The target is a riboflavin kinase from the Patescibacteria group, possibly just one domain of the protein. The binder is a nanobody that meets a helix, together with nearby strands and a loop.

Target sequence: MKNKVKNLFVNQKSDNTWLSGEVIRGRGFAKKIKSPTLNFNNPKVLLGQREGVYACFLKINNKTYQGVLYYGPRLILKEKKNIIEIFVFDFNREIYGETVFFRLAGFIREPKNFSDFISLQKQLKQDCSEAIKTLESTKQ

Starting nanobody sequence: EVQLVESGGGLVQAGGSLRLFCAASGFTIDDKFMAWLRQAPGKRREWVALIIIGDYTDYADSVKDRFTISRDNAKNTVSLQMNSLKPEDTAIYFCARIGGEGGLLWGQGTQVTVSS

Predicted complex (target, then binder):
Amino acid sequence: MKNKVKNLFVNQKSDNTWLSGEVIRGRGFAKKIKSPTLNFNNPKVLLGQREGVYACFLKINNKTYQGVLYYGPRLILKEKKNIIEIFVFDFNREIYGETVFFRLAGFIREPKNFSDFISLQKQLKQDCSEAIKTLESTKQ
Amino acid sequence: EVQLVESGGGLVQAGGSLRLFCAASGFTIDDKFMAWLRQAPGKRREWVALIIIGDYTDYADSVKDRFTISRDNAKNTVSLQMNSLKPEDTAIYFCARIGGEGGLLWGQGTQVTVSS
């Protein structure tokens, strides 16, 4: 019985699986760096997915975007529950309460804790670069 | 009308240099994610160089240390300096803006031909 339940929870989403979520307000850290991210009310849509950073496509109001998705705990805040947070390339509108669709396009790296803001920013730039390369080779 | 127009392509001997330019109109390139890609005959389009937030740059391994991407916000252009050119660099080179609605905006491309 436990092995069957375990196998059900170890489930990887396909590259073509579109998921959805309602955008909620985050913790406010992203506003200070003028790089707004989308936070979602139901991270359980990725239950069983490998924690980490992913390249992704998004649909917002039926328009396609590209971005970087984080799935995992907020390690800096020592929180244990997983979140979904997406940085959308060249997107700077507040859309709280709206439904957004997203699709994972490739795994980039495992979750990582950071001791300072400079190291975090450098990793975010590297993540963006890797996501762009991954998305260039992937069908929307 | 939003568009990207590439220029500066041409014929050059192996070991030579070229500088490509990409002029943007209808938007400003400040803080935009910009890229150069290329497509050789019979091959898939591949990325070449990238410039993103804080002017962080990245390059394909095959062009690293030979090519340099840069932007000129005052002229609203992105450029690609190509040194030590090889016949394998022969391709149509495309400028792109990455992100925003639709995900990508492409130029029409400029031909670079490197003779041996």

Numbering runs sequentially along each chain and follows no antibody scheme. All structures and outcomes here come from computation, not from experiment.

The target's helix presents K125, S129, I132, K133 and E136 to the nanobody's CDR2 loop and framework. Beside it lie the hydrophobic F87 and F89, the acidic D90, and a strand running through K63 to Q66, where CDR3 reaches in. Each variant is compared with the baseline, the best design up to that point.

## Variant 1: position 50

In the variant with L to M at position 50, the predicted bond with the target is stronger than in the baseline. This CDR2 residue rests against the target's S129 and I132 both before and after. The gains appear nearby, where the binder's I52 reaches C128 and S129, and its I53 reaches F87. Unbranched, flexible methionine may let the loop settle closer. M50 is carried forward.

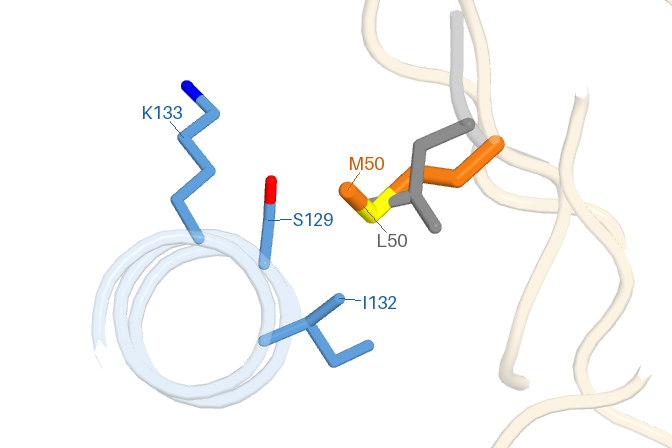
L to M at position 50 beside the target's S129, I132 and K133, with the old side chain gray, the new one orange and target residues blue. Here and below, any dashes link polar atoms that lie close in one sampled model; some don't hold up in repeat predictions, and the text doesn't count them.

## Variant 2: position 33

Substituting F to W at position 33 neither helps nor hurts predicted binding. In CDR1, phenylalanine lies against the target's hydrophobic F87, F89 and I132. Tryptophan keeps these and adds C128, while the binder's K32 loses its packing against D90. The changes may cancel, and F33 stays.

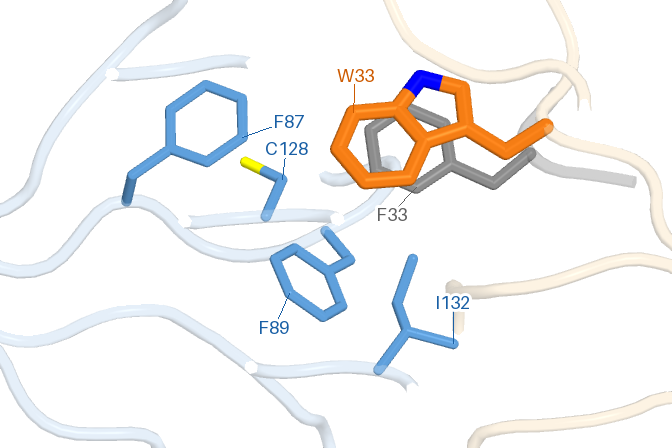
F to W at position 33, with the target's F87, F89, C128 and I132.

## Variant 3: position 58

With D to Y at position 58, predicted binding falls sharply. The CDR2 aspartate hydrogen-bonds to the target's S129 and forms a salt bridge with K133. The variant cannot be placed reliably on the target, so its contacts are unknown. Losing the charge that pairs with K133 is a plausible cause, and D58 stays.

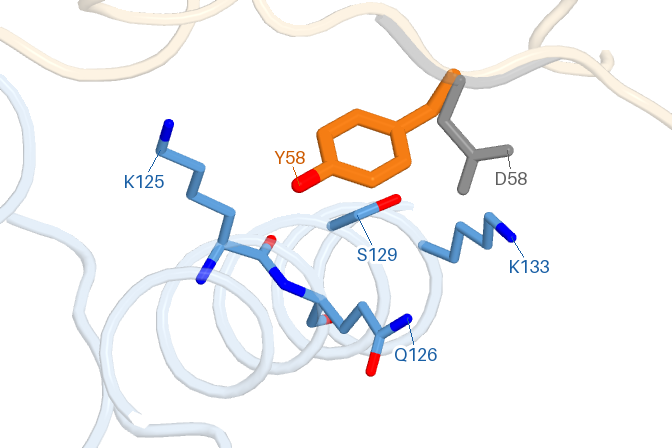
D to Y at position 58, laid onto the earlier design's pose, with the target's K125, Q126, S129 and K133.

## Variant 4: position 100

G to I at position 100 makes predicted binding weaker. This CDR3 glycine makes a backbone hydrogen bond with the target's F89, whereas isoleucine loses it and only grazes D90. The binder's R97 replaces K32 as the salt-bridge partner of D90, G102 gains a hydrogen bond to Q66, and E101 stops packing against K63. Glycine probably permits a backbone shape that a branched residue resists, and it is kept.

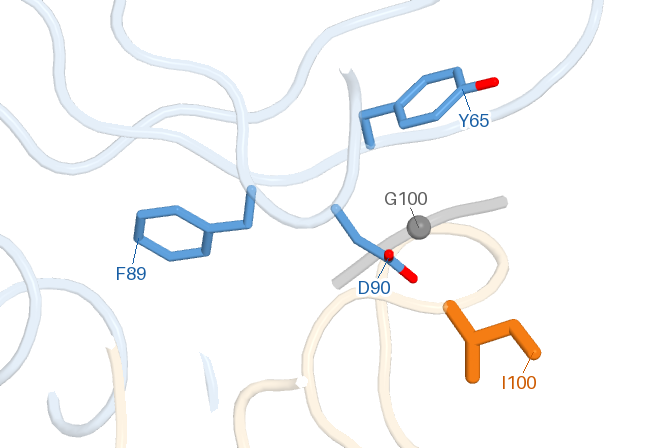
G to I at position 100, with the target's Y65, F89 and D90.

## Variant 5: position 56

In the variant with Y to H at position 56, the modelled bond is weaker than in the baseline. Both rings lean on the target's K125 from CDR2, so the contacts do not explain the drop. The smaller, more polar histidine may cover the lysine's hydrocarbon stem less well. Y56 stays.

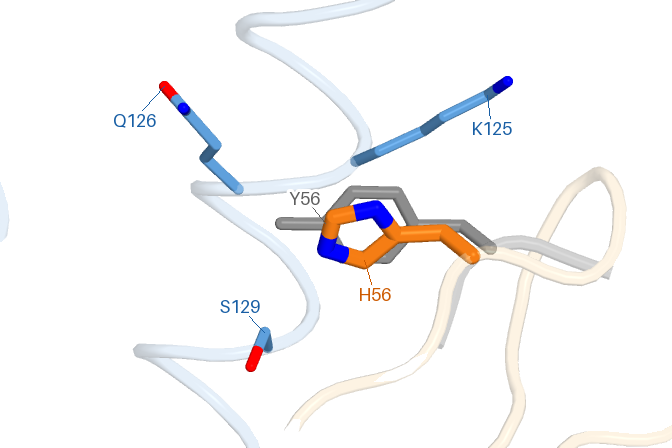
Y to H at position 56, with the target's K125, Q126 and S129.

## Variant 6: position 104

L to M at position 104 helps predicted binding. Leucine, in CDR3, only brushes the target's E136, while methionine also brushes Q66 and I132. A flexible chain may fit this edge of the interface better, though such light contacts explain little. M104 joins M50 in the baseline.

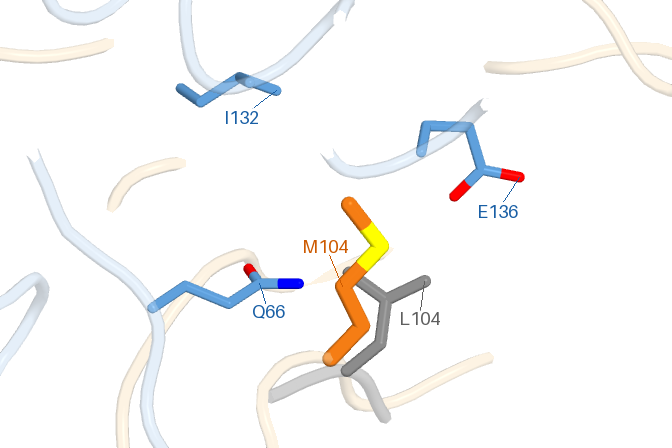
L to M at position 104, with the target's Q66, I132 and E136.

## Variant 7: position 33

When F to W at position 33 is tried on the updated baseline, predicted binding stays put. Tryptophan again adds the target's C128 to F87, F89 and I132, and the binder's I52 now reaches I132. The patch seems to accept either ring without rewarding the extra area, so F33 remains.

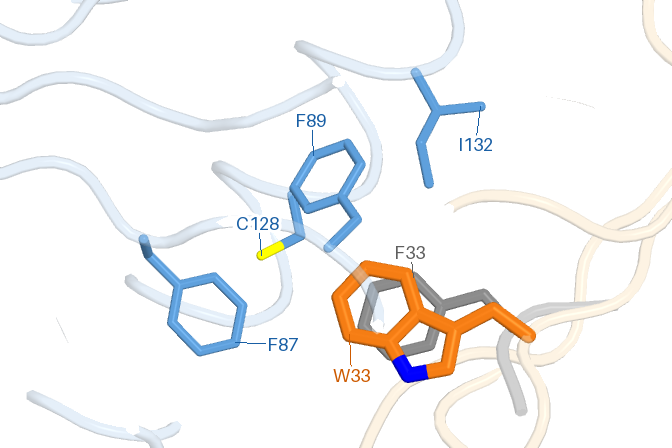
F to W at position 33, with the target's F87, F89, C128 and I132.

## Variant 8: position 56

Y to F at position 56 leaves predicted binding about the same. Phenylalanine keeps the contact with the target's K125 and adds Q126. Set beside the histidine result, this suggests that the six-membered ring matters and the hydroxyl is dispensable. The baseline keeps Y56.

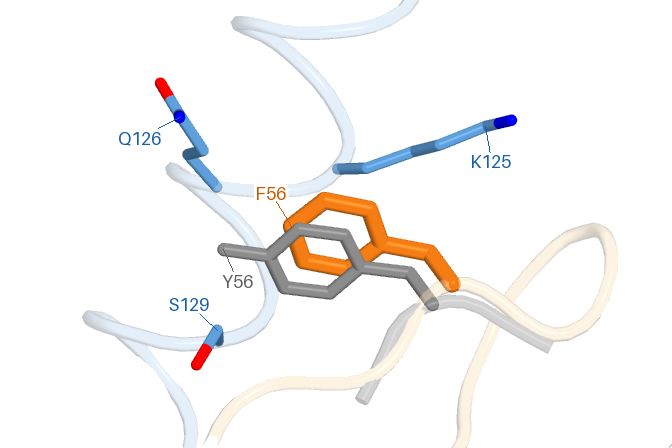
Y to F at position 56, with the target's K125, Q126 and S129.

## Variant 9: position 103

In the variant with G to Y at position 103, the computed bond is weaker than in the baseline. The CDR3 glycine skims the target's T64 and Q66. Tyrosine presses against Q66, and the binder's Y56 gains Q126, but D90 again trades its salt bridge with K32 for one with R97. The bulky ring may shift the loop at a cost that outweighs the added packing. G103 stays.

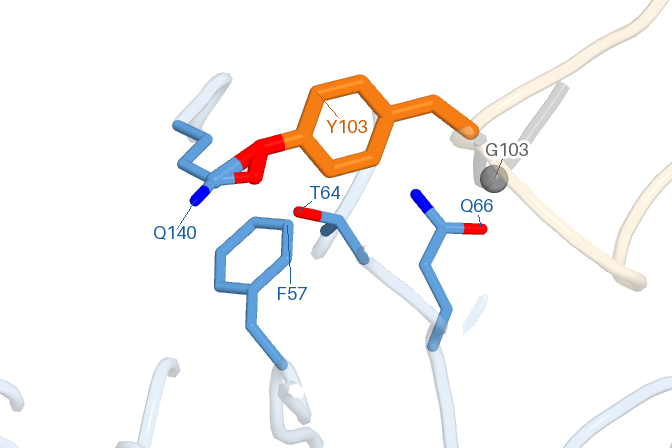
G to Y at position 103, with the target's F57, T64, Q66 and Q140.

## Variant 10: position 53

Substituting I to Y at position 53 has no clear effect on predicted binding. Isoleucine, in CDR2, touches the target's F87, K125 and C128, while tyrosine keeps only K125. The binder's I52 also moves from C128 and S129 to K125. The lost contacts apparently contribute little or are offset. I53 is retained.

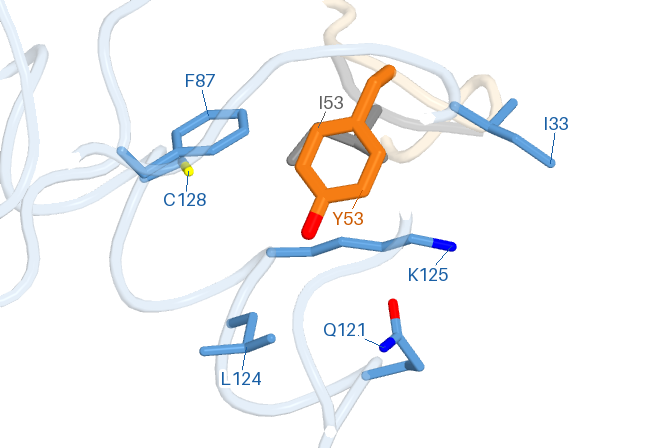
I to Y at position 53, with the target's I33, F87, Q121, L124, K125 and C128.

## Variant 11: position 99

With G to L at position 99, predicted binding goes down steeply. The CDR3 glycine lightly touches the target's Q66, F89 and D90, and leucine loses F89. The binder's K32 gives up D90 to R97, and L37 leaves E136. A new backbone hydrogen bond from G100 to Q66 and a contact from Y56 to Q126 do not compensate. Such scattered changes suggest that the side chain displaces the binder, and G99 stays.

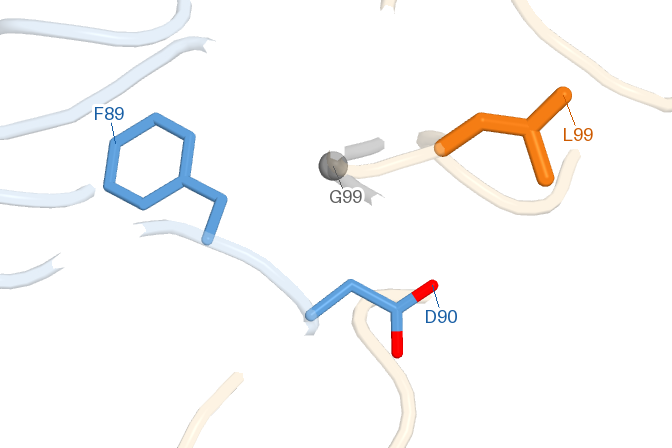
G to L at position 99, with the target's F89 and D90.

## Variant 12: position 53

I to V at position 53 makes predicted binding no different. The shorter valine keeps the target's K125 but loses F87 and C128, as tyrosine does. This position appears tolerant of size, and I53 remains.

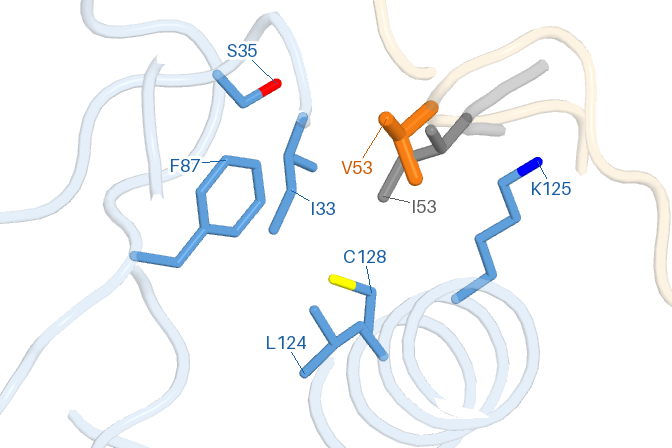
I to V at position 53, with the target's I33, S35, F87, L124, K125 and C128.

## Variant 13: position 58

In the variant with D to W at position 58, the predicted bond is far weaker than in the baseline. Tryptophan lies against the target's K133, but the salt bridge and the hydrogen bond to S129 are gone, and the binder's L37 loses E136. Both aromatic substitutions here suggest that bulk cannot replace a small, charged partner. D58 is kept.

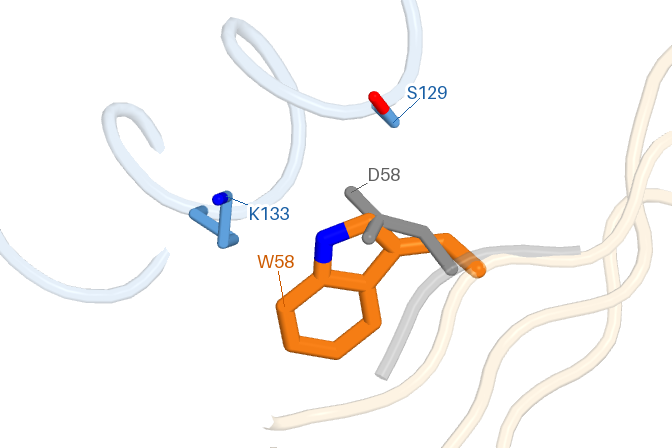
D to W at position 58, with the target's S129 and K133.

## Variant 14: position 99

G to V at position 99 badly hurts predicted binding. Of glycine's light contacts with the target's Q66, F89 and D90, valine retains only D90. As with leucine, the binder's K32 yields D90 to R97, L37 loses E136, and Y56 gains Q126. Even a modest branched side chain seems too much here, so G99 stays.

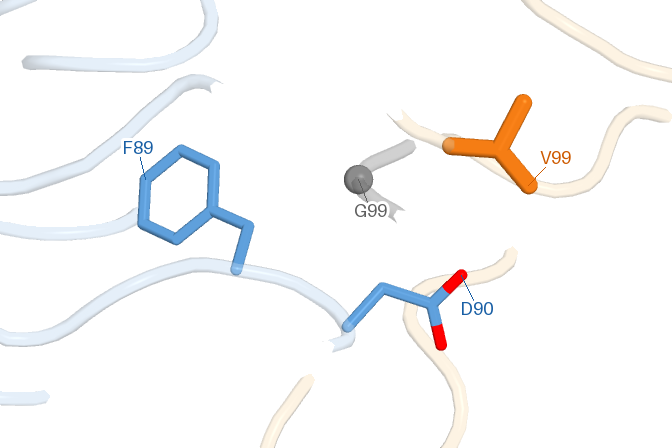
G to V at position 99, with the target's F89 and D90.

## Variant 15: position 56

With Y to K at position 56, predicted binding drops a long way. Lysine still touches the target's K125, and the binder's I52 shifts from C128 to K125. The substitution removes the ring and puts a positive charge beside another, and either could contribute. Y56 remains.

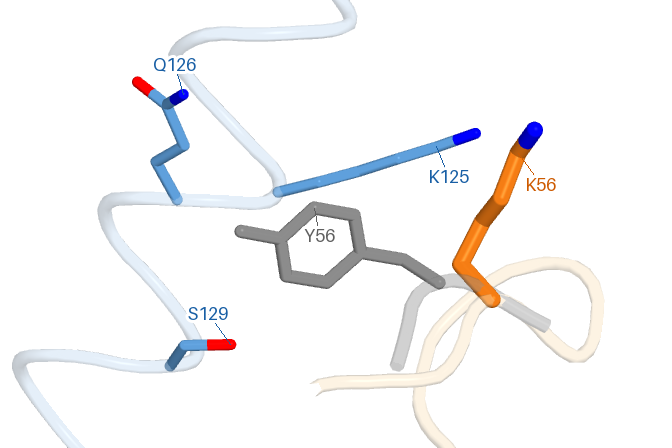
Y to K at position 56, with the target's K125, Q126 and S129.

## Variant 16: position 54

G to D at position 54 makes predicted binding stronger. This CDR2 glycine has no lasting contact with the target, whereas aspartate rests against K125 and forms a salt bridge with it. The gain probably comes from giving that lysine an oppositely charged partner. D54 is carried forward.

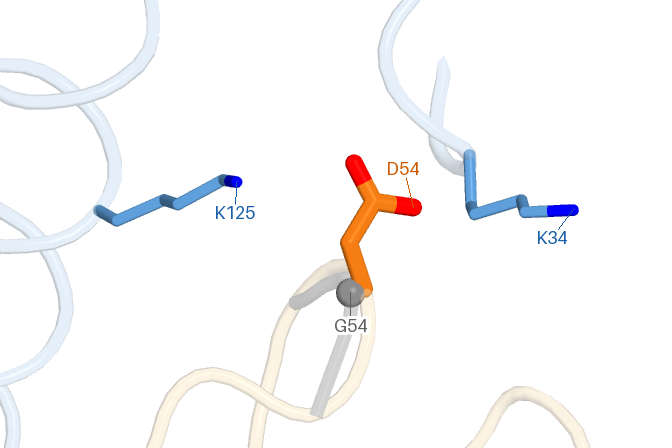
G to D at position 54, with the target's K34 and K125.

## What the target wants

The best design combines L to M at position 50, G to D at position 54 and L to M at position 104. It is predicted to bind far better than the starting nanobody, although confidence in its modelled interface is only moderate.

Final sequence: EVQLVESGGGLVQAGGSLRLFCAASGFTIDDKFMAWLRQAPGKRREWVAMIIIDDYTDYADSVKDRFTISRDNAKNTVSLQMNSLKPEDTAIYFCARIGGEGGMLWGQGTQVTVSS

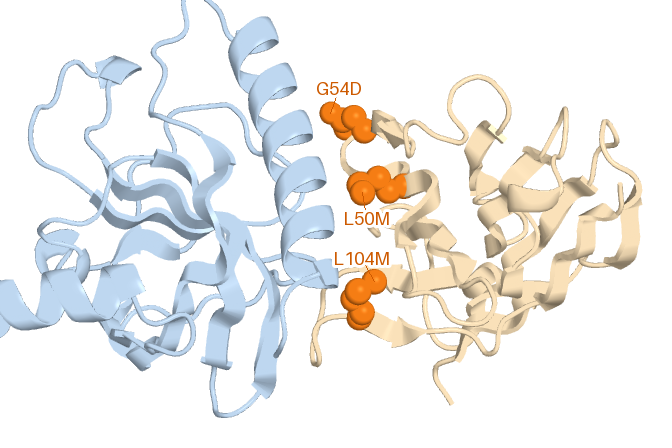
The whole final complex, with the target pale blue, the binder pale orange and side chains that differ from the start as orange spheres.

Along the target's helix, the predictions favor acidic partners for the lysines: the binder's D54 for K125, and D58 for K133 and the neighboring S129. They also favor tyrosine or phenylalanine at binder position 56, against K125, and methionine over leucine at 50 and 104. The hydrophobic patch around the target's F87 and F89 accepts either phenylalanine or tryptophan at 33, while position 53 tolerates isoleucine, valine or tyrosine.

In CDR3, the predictions favor glycine at 99, 100 and 103, in a loop that makes backbone hydrogen bonds to the target's F89 and T64. The binder's K32, R45 and E101 add salt bridges to D90, E136 and K63 respectively, though no variant tests them directly.

The predictions argue against aromatic residues at 58, histidine or lysine at 56, and bulky or branched replacements for those CDR3 glycines. Added contact alone is a poor guide here, and is best weighed against the charge pairs and backbone bonds it may disturb.